# Nanobody mutants against SecB

The target is the protein-export protein SecB from Alphaproteobacteria.

Target sequence: MTEDEIVSETPNAAATGNSPKPQEINSTSLIINGQYIKELSFEVPNAPKIFQDLSKATPDIKINVDVQAKNIVENSYEVFLEISANCNVNNEQAFVLDLIYAGVFTLNINSSMLQPTLLVECPKMLFPFARNIIADISRDGGFPPIMLAPVDFDKMYNKEIDKSETGGSKD

Starting nanobody, numbered sequentially rather than by an antibody scheme: EVQLVESGGGLVQPGGSLRLSCVGSGRFYRFSVAGWYRQAPGQEPEFLARIISGVITNYADSVKGRFTISRDLAKSTVYLQMDYLKPEDTAVYYCNARRRATGEEAWGQGTQVTVSS

This is the structural model for those sequences.
Amino acid sequence: MTEDEIVSETPNAAATGNSPKPQEINSTSLIINGQYIKELSFEVPNAPKIFQDLSKATPDIKINVDVQAKNIVENSYEVFLEISANCNVNNEQAFVLDLIYAGVFTLNINSSMLQPTLLVECPKMLFPFARNIIADISRDGGFPPIMLAPVDFDKMYNKEIDKSETGGSKD
Amino acid sequence: EVQLVESGGGLVQPGGSLRLSCVGSGRFYRFSVAGWYRQAPGQEPEFLARIISGVITNYADSVKGRFTISRDLAKSTVYLQMDYLKPEDTAVYYCNARRRATGEEAWGQGTQVTVSS
């Protein structure tokens, strides 16, 4: 009986996973430590009657996207991708969907790149998962699935930076 | 529903410092924009500072360099650190928060700041 198998307990999933450590290239790294649904709600306040109206009219869907980040501990951040969808048919509310999809990121980057990394790159990585969640929940809710178009997170970020540099006068 | 409560106001001598706190109830973390305004009697409300997406800050020119906004999401709190206070800073200070995804907005009741010798 070799103690080595027990003490060096390297047969855990990590040893066999062999996921590459973040490639250290001297100055930058980004690790996704985990991602999760922080909040999901889906409501159909006028069911079942609203489904009769679906065959008669084109749904009007309004999508809003927002991003936030917070520091958890040194170099570790939680990034929130918030997506809100409101659907109306004949000016009646068909559904309301709210999703906050989150990820925890460990960053080793230049401090000048912190904001664009948190508010552009991180949400870009989360977005495909959030898009699929929204498509699935809307379909399971009895509606045609919502297929979100790509979001221009660079544009969102630059708009806020412009306001910051001008003292918010444009708002 | 989110409710905001300011504290930390009071009387201070010119050149002094105060730190205002604004505690948000409920799911305050959903409000991507939080900020501070003030209003002196007979005047329009004045924007002071805001923090956006937890990391981007904006300041009015009148307070830039003297006031610092910060946010602690774990404590559901937004702070306004006010340094080098002047008699002109005398006003009621209000906390504001806005959830950009829905347009929902909340205001605090205000806290009085008085700067006089």

All structures and effects described here are computed predictions, not measurements, and real binding may differ.

## Mutant 1: G54V

Problem: In the starting nanobody, the first parent, G54 of CDR2 grazes target A69. How does G54V affect the predicted thermodynamic favourability of binding?

Solution: It goes down sharply, and no reliable binding pose emerges. Valine may crowd the target or resist a backbone shape that glycine allows. The parent stays.

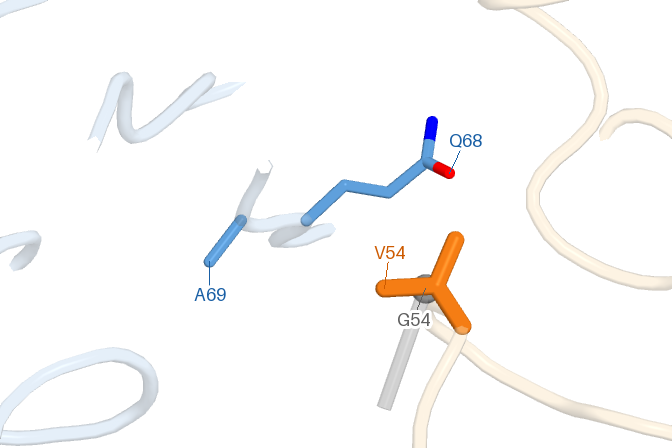
G54V beside target Q68 and A69, with the old side chain gray, the new one orange and target residues blue. Throughout, dashed lines are the polar contacts of just the one model drawn; the description keeps to bonds found in a majority of the models.

## Mutant 2: S53N and I56P

Problem: In CDR2, S53 hydrogen-bonds to the backbone of target V67 and A69 and touches L119. I56 rests against target L119, Y157 and I161. Do S53N and I56P together weaken predicted binding?

Solution: Yes, greatly, and the binder's placement becomes uncertain. Asparagine may fit poorly against the target strand, and proline may distort the loop, but this mutant cannot separate the two. Neither is kept.

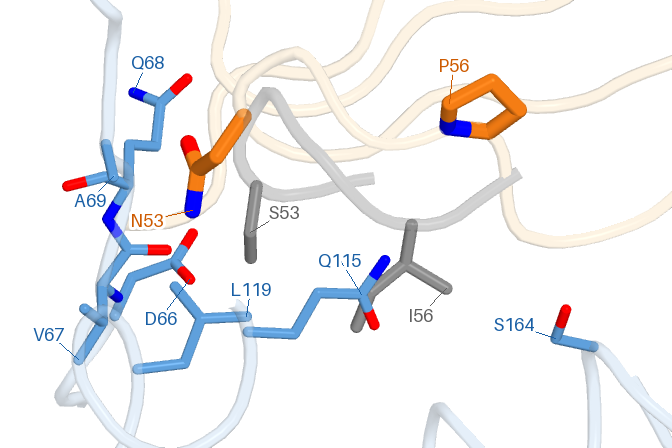
S53N and I56P laid onto the parent's pose, near target V67, A69 and L119.

## Mutant 3: R50I and A101S

Problem: R50 in CDR2 forms a salt bridge with target D171. A101 in CDR3 touches target E82 and hydrogen-bonds through its backbone to N64. Does combining R50I and A101S improve predicted binding?

Solution: No; it is neither better nor worse, so the parent stays. I50 has no lasting contact, while S101 keeps the backbone bond and leans on target N64. Binder T57 and N58 lose their hydrogen bonds to target S164, but gains elsewhere, including a salt bridge from binder R30 to target D98, may compensate.

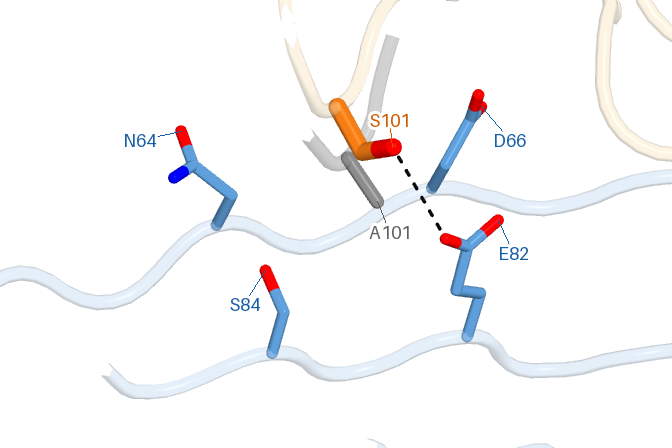
A101S with target N64, D66, E82 and S84.

## Mutant 4: V55M

Problem: V55 in CDR2 lies against the target's helical residues Q115 and L119, and its backbone hydrogen-bonds to Q115. True or false: with V55M, the binder is predicted to bind less well than the parent.

Solution: False; it is predicted to bind better. M55 keeps those contacts and also reaches target A69, L114 and L118. The longer, flexible side chain probably fills a hydrophobic pocket that valine only partly occupies. This mutant becomes the parent.

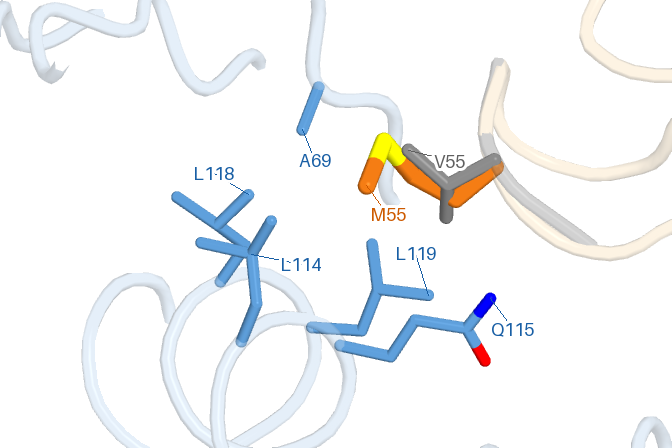
V55M among target A69, L114, Q115, L118 and L119.

## Mutant 5: I52L

Problem: I52 in CDR2 sits against target E160. What is the expected binding outcome of I52L?

Solution: Probably much diminished binding, with no dependable pose. The contacts do not explain why merely moving a side-chain branch costs so much in this parent. The change is dropped.

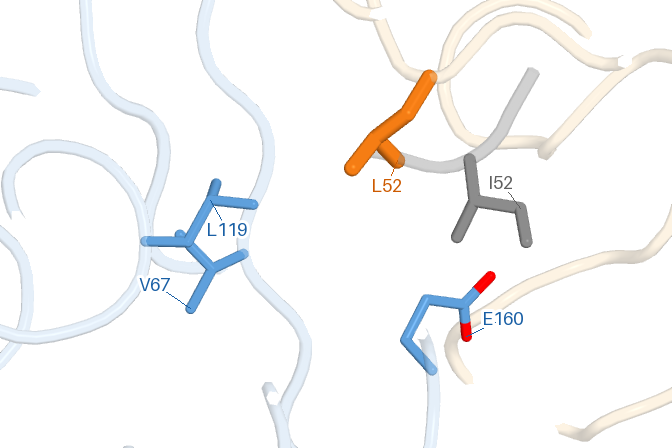
I52L near target V67, L119 and E160.

## Mutant 6: S53D and Y59R

Problem: In CDR2, S53 bonds to the backbone of target V67 and A69, while Y59 only brushes target G168 and S169. In what direction, if any, would S53D with Y59R move predicted binding?

Solution: Steeply downward, with no convincing pose. A charged aspartate between the target's backbone and L119 is a plausible cause, though Y59R could contribute. The parent stays.

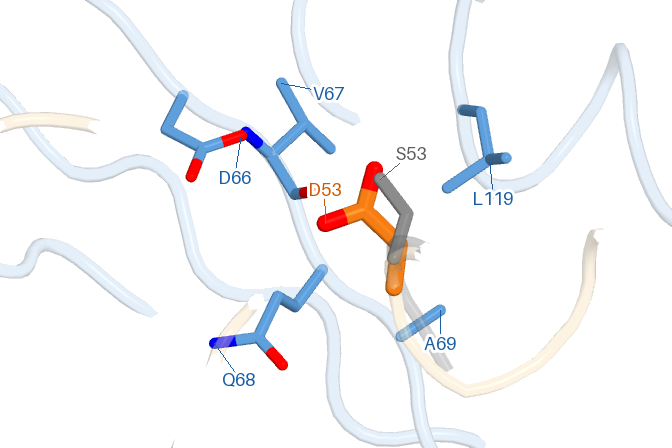
S53D laid onto the parent's pose, near target V67, A69 and L119.

## Mutant 7: Y29F and R99T

Problem: Y29 in CDR1 touches target K38 and hydrogen-bonds to E39 and, through a backbone bond, Q68. R99 in CDR3 forms salt bridges with target E82 and D98. How do Y29F and R99T affect the computed favourability of binding?

Solution: It goes down. Neither new residue holds a stable contact, and binder R98 ends up near the like-charged target K163. Losing the hydroxyl, the positive charge or both probably loosens the grip on the target's acidic side chains. Both changes are dropped.

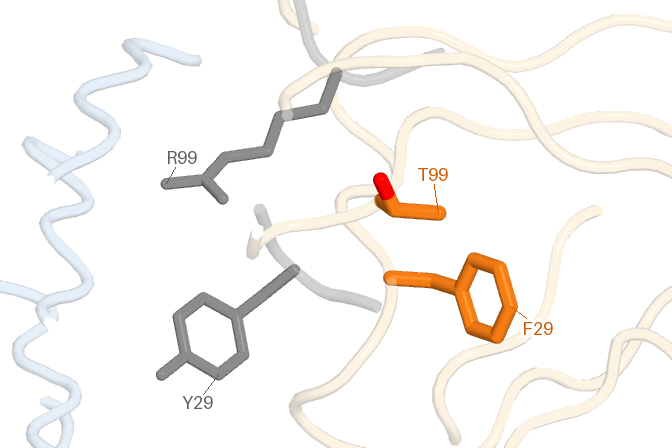
Y29F and R99T, with the parent laid onto the mutant's pose and no target residue close enough to draw.

## Mutant 8: I56P

Problem: I56 in CDR2 nestles against target L119, Y157 and I161. Does I56P alone weaken predicted binding?

Solution: Yes, severely, leaving no trustworthy pose. Proline offers less hydrophobic reach and constrains the backbone, which probably spoils the fit against these helices. It could account for mutant 2's result by itself, though that does not clear S53N. The parent stays.

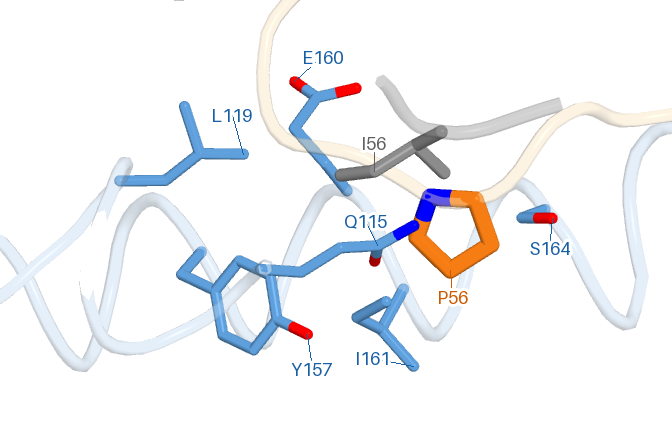
I56P laid onto the parent's pose, near target L119, Y157 and I161.

## Mutant 9: I52Y and R99K

Problem: I52 touches target E160, and R99 pairs with target E82 and D98. Does the mutant carrying I52Y and R99K represent an improvement in predicted binding?

Solution: No, a large regression, and the pose is unresolved. Tyrosine may be too bulky, or lysine may lack arginine's reach and hydrogen-bonding geometry despite sharing its charge. Neither cause is isolated, and neither change is kept.

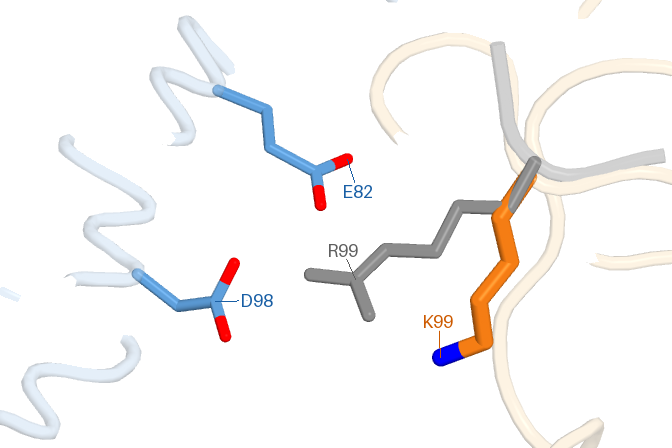
R99K laid onto the parent's pose, near target E82 and D98.

## Mutant 10: S32A

Problem: S32 in CDR1 hydrogen-bonds to target D66 and touches Q68. True or false: with S32A, modelled binding falls below the parent's.

Solution: True, it is expected to bind less well. A32 still touches target Q68 but has no hydroxyl to offer D66, so the missing hydrogen bond is the likely cost. Serine stays.

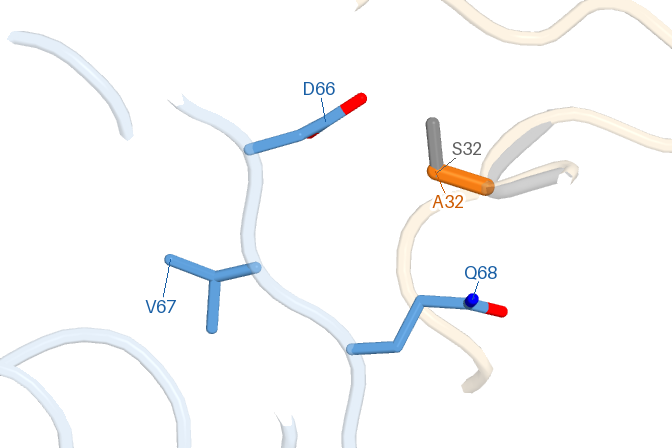
S32A beside target D66, V67 and Q68.

## Mutant 11: S53T

Problem: S53 touches target L119 and hydrogen-bonds to the backbone of V67 and A69. What is the expected binding outcome of S53T?

Solution: Probably improved binding. T53 keeps the backbone bond to target A69 and rests against V67 and L119, though the hydrogen bond to V67 goes. Binder I52, M55 and A101 also lose contacts with target E160, L114 and N64, respectively. Threonine's extra methyl group seems to fill hydrophobic space well enough to outweigh these losses. This mutant becomes the parent.

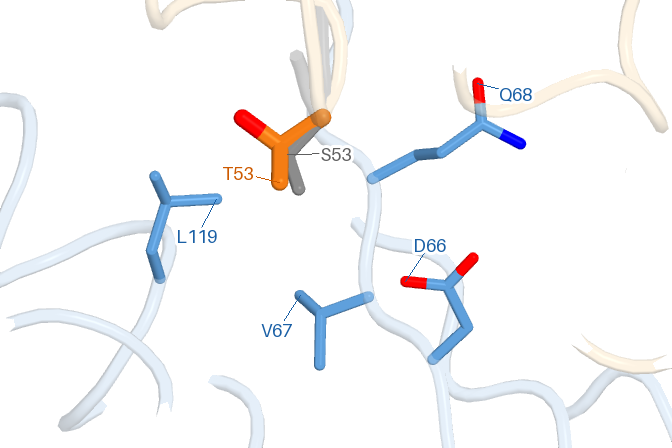
S53T with target D66, V67, Q68 and L119.

## Mutant 12: R50E

Problem: R50 now forms a salt bridge with target D171 and hydrogen-bonds to the backbone of G168. In what direction, if any, would R50E move predicted binding?

Solution: No direction; it stays about level. E50 makes no persistent contact, while binder R99 settles against target E82. As mutant 3 also suggests, the bridge to the target's very end seems worth little, perhaps because that tail is flexible. The parent stays.

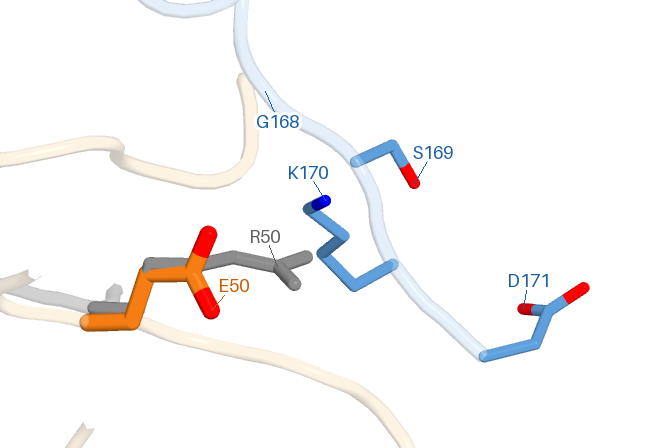
R50E near target G168, S169, K170 and D171.

## Mutant 13: F31Y and R50E

Problem: F31 in CDR1 only skims target Q68, and R50 binds target G168 and D171. How do F31Y and R50E together affect the predicted favourability of binding?

Solution: It goes up. Y31 still only skims target Q68 and E50 has no regular partner, but binder R30 now lies against target E39. Since R50E alone is neutral, the gain points to F31Y, by itself or in combination. Its own contacts do not explain this, though it may help position CDR1. Both changes enter the new parent.

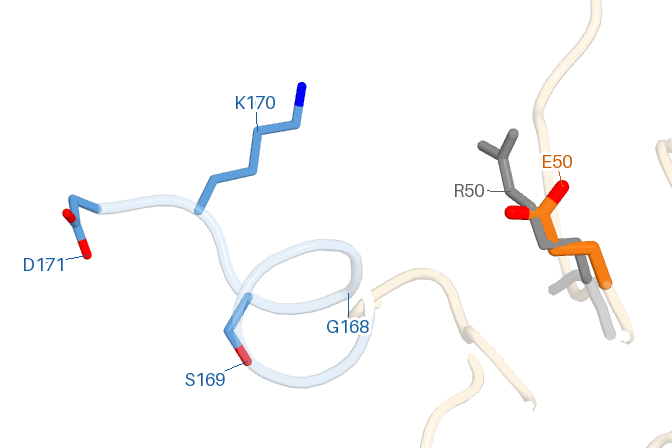
R50E and the target's tail residues G168 to D171.

## Mutant 14: S32V and Y59N

Problem: S32 hydrogen-bonds to target D66 and touches Q68, while Y59 lightly brushes target G167 and G168. Do S32V and Y59N weaken predicted binding?

Solution: Yes, by a wide margin. V32 touches target D66 without a hydrogen bond, and N59 hardly reaches G168. New bonds from binder R71 to target Q68 and binder R99 to target D98 do not make up the loss. The missing hydroxyl fits the S32A result, although Y59N may share responsibility. The parent stays.

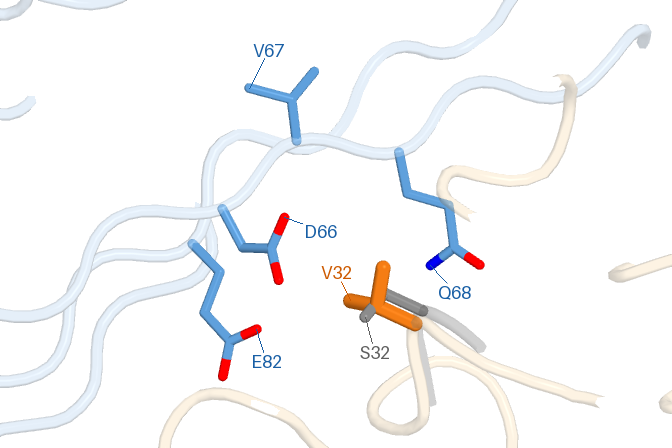
S32V with target D66, V67, Q68 and E82.

## Mutant 15: R27N and Y59T

Problem: R27 in CDR1 forms a salt bridge with target E39, and Y59 grazes target G167 and G168. Does combining R27N and Y59T improve predicted binding?

Solution: No, it is a regression. N27 has no consistent contact, and T59 just brushes target G167. The lost salt bridge is a likely reason, but Y59T is not ruled out. Neither is kept.

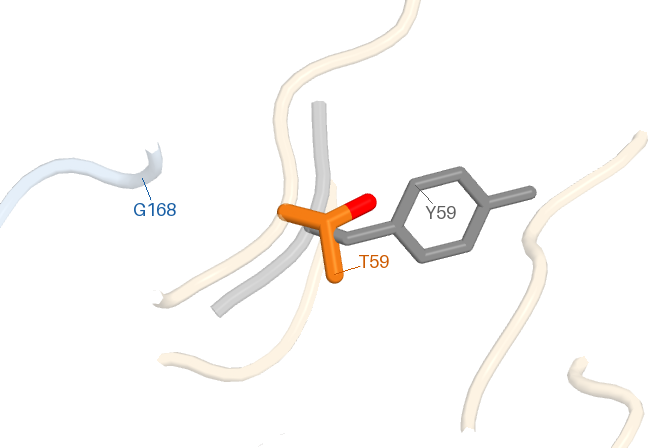
Y59T near target G168.

## Mutant 16: R30K and Y31E

Problem: In CDR1, R30 lies against target E39 and forms a salt bridge with it, while Y31 scarcely contacts target Q68. True or false: with R30K and Y31E, predicted binding is poorer than the parent's.

Solution: True, far poorer, and no credible pose remains. Glutamate removes an aromatic ring and brings negative charge toward an acidic surface, while lysine may pair less well with target E39. Either could be responsible. The parent stays.

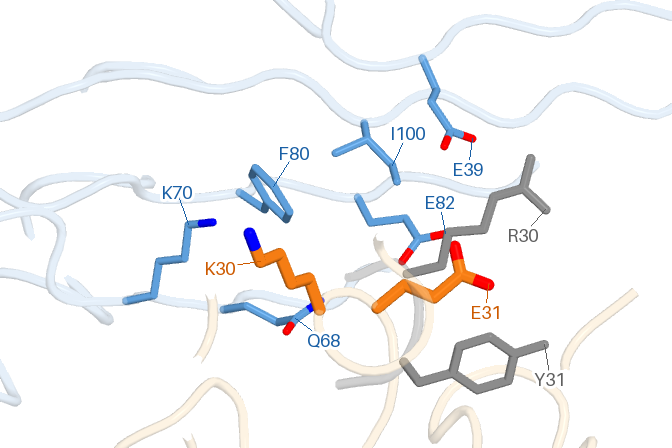
R30K and Y31E laid onto the parent's pose, near target E39, Q68, K70 and E82.

## Mutant 17: R100N

Problem: R100 in CDR3 forms salt bridges with target D66 and E160. What is the expected binding outcome of R100N?

Solution: Probably diminished binding. N100 still touches target D66, but the salt bridges are gone. Short, neutral asparagine apparently cannot replace an arginine that links the target's strand and helix. Arginine stays.

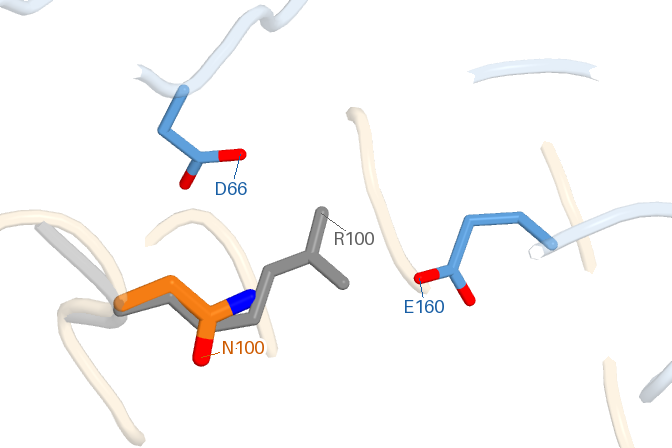
R100N with target D66 and E160.

## Mutant 18: I52L

Problem: In the current parent, I52 makes only glancing contact with target E160. In what direction, if any, would I52L move predicted binding here?

Solution: No direction; it stays put, and the parent is retained. L52 rests against target E160. The same change is very costly in mutant 5, before S53T, F31Y and R50E, so its effect appears to depend on the surrounding sequence. The contacts do not show why.

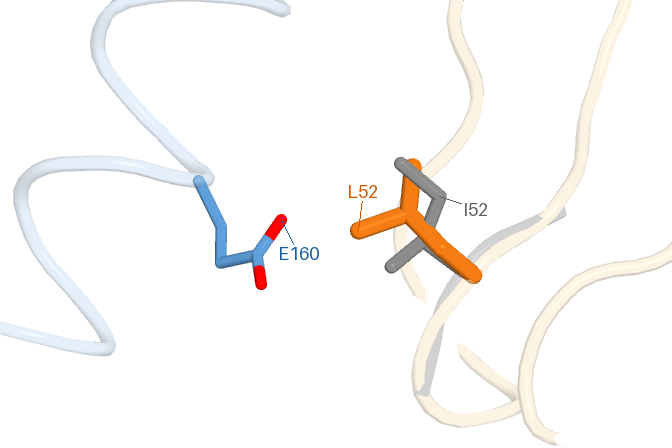
I52L beside target E160.

## What SecB wants from a binder

The best design is mutant 13, which carries F31Y, R50E, S53T and V55M. It is predicted to bind far better than the starting nanobody, with a confidently modelled interface.

Final sequence: EVQLVESGGGLVQPGGSLRLSCVGSGRFYRYSVAGWYRQAPGQEPEFLAEIITGMITNYADSVKGRFTISRDLAKSTVYLQMDYLKPEDTAVYYCNARRRATGEEAWGQGTQVTVSS

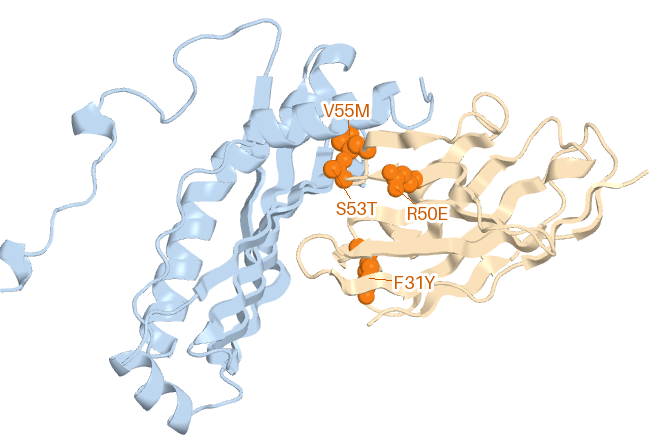
The final complex, with the target pale blue, the binder pale orange and side chains that differ from the start as orange spheres.

The predictions favor a close hydrophobic fit from CDR2: small, branched T53 against target V67 and L119, long M55 against A69, L114, L118 and L119, and I56 against L119, Y157 and I161. Binder position 54 does better as glycine than valine, and binder T57 and N58 add hydrogen bonds to target S164.

The target's acidic residues favor positive charges and hydrogen-bond donors. Binder R27, Y29 and R30 meet E39, R99 meets E82, R100 spans D66 and E160, and S32 offers its hydroxyl to D66. Of these, only S32 and R100 are tested singly. Tyrosine appears useful at binder position 31, whereas the salt bridge from position 50 seems dispensable.

The predictions argue against valine at binder position 54, proline at 56, and losing the hydroxyl at 32 or the charge at 100. Paired changes also cast doubt on asparagine or aspartate at 53, tyrosine at 52, glutamate at 31, and replacing Y29, Y59 or the arginines at 27, 30 and 99.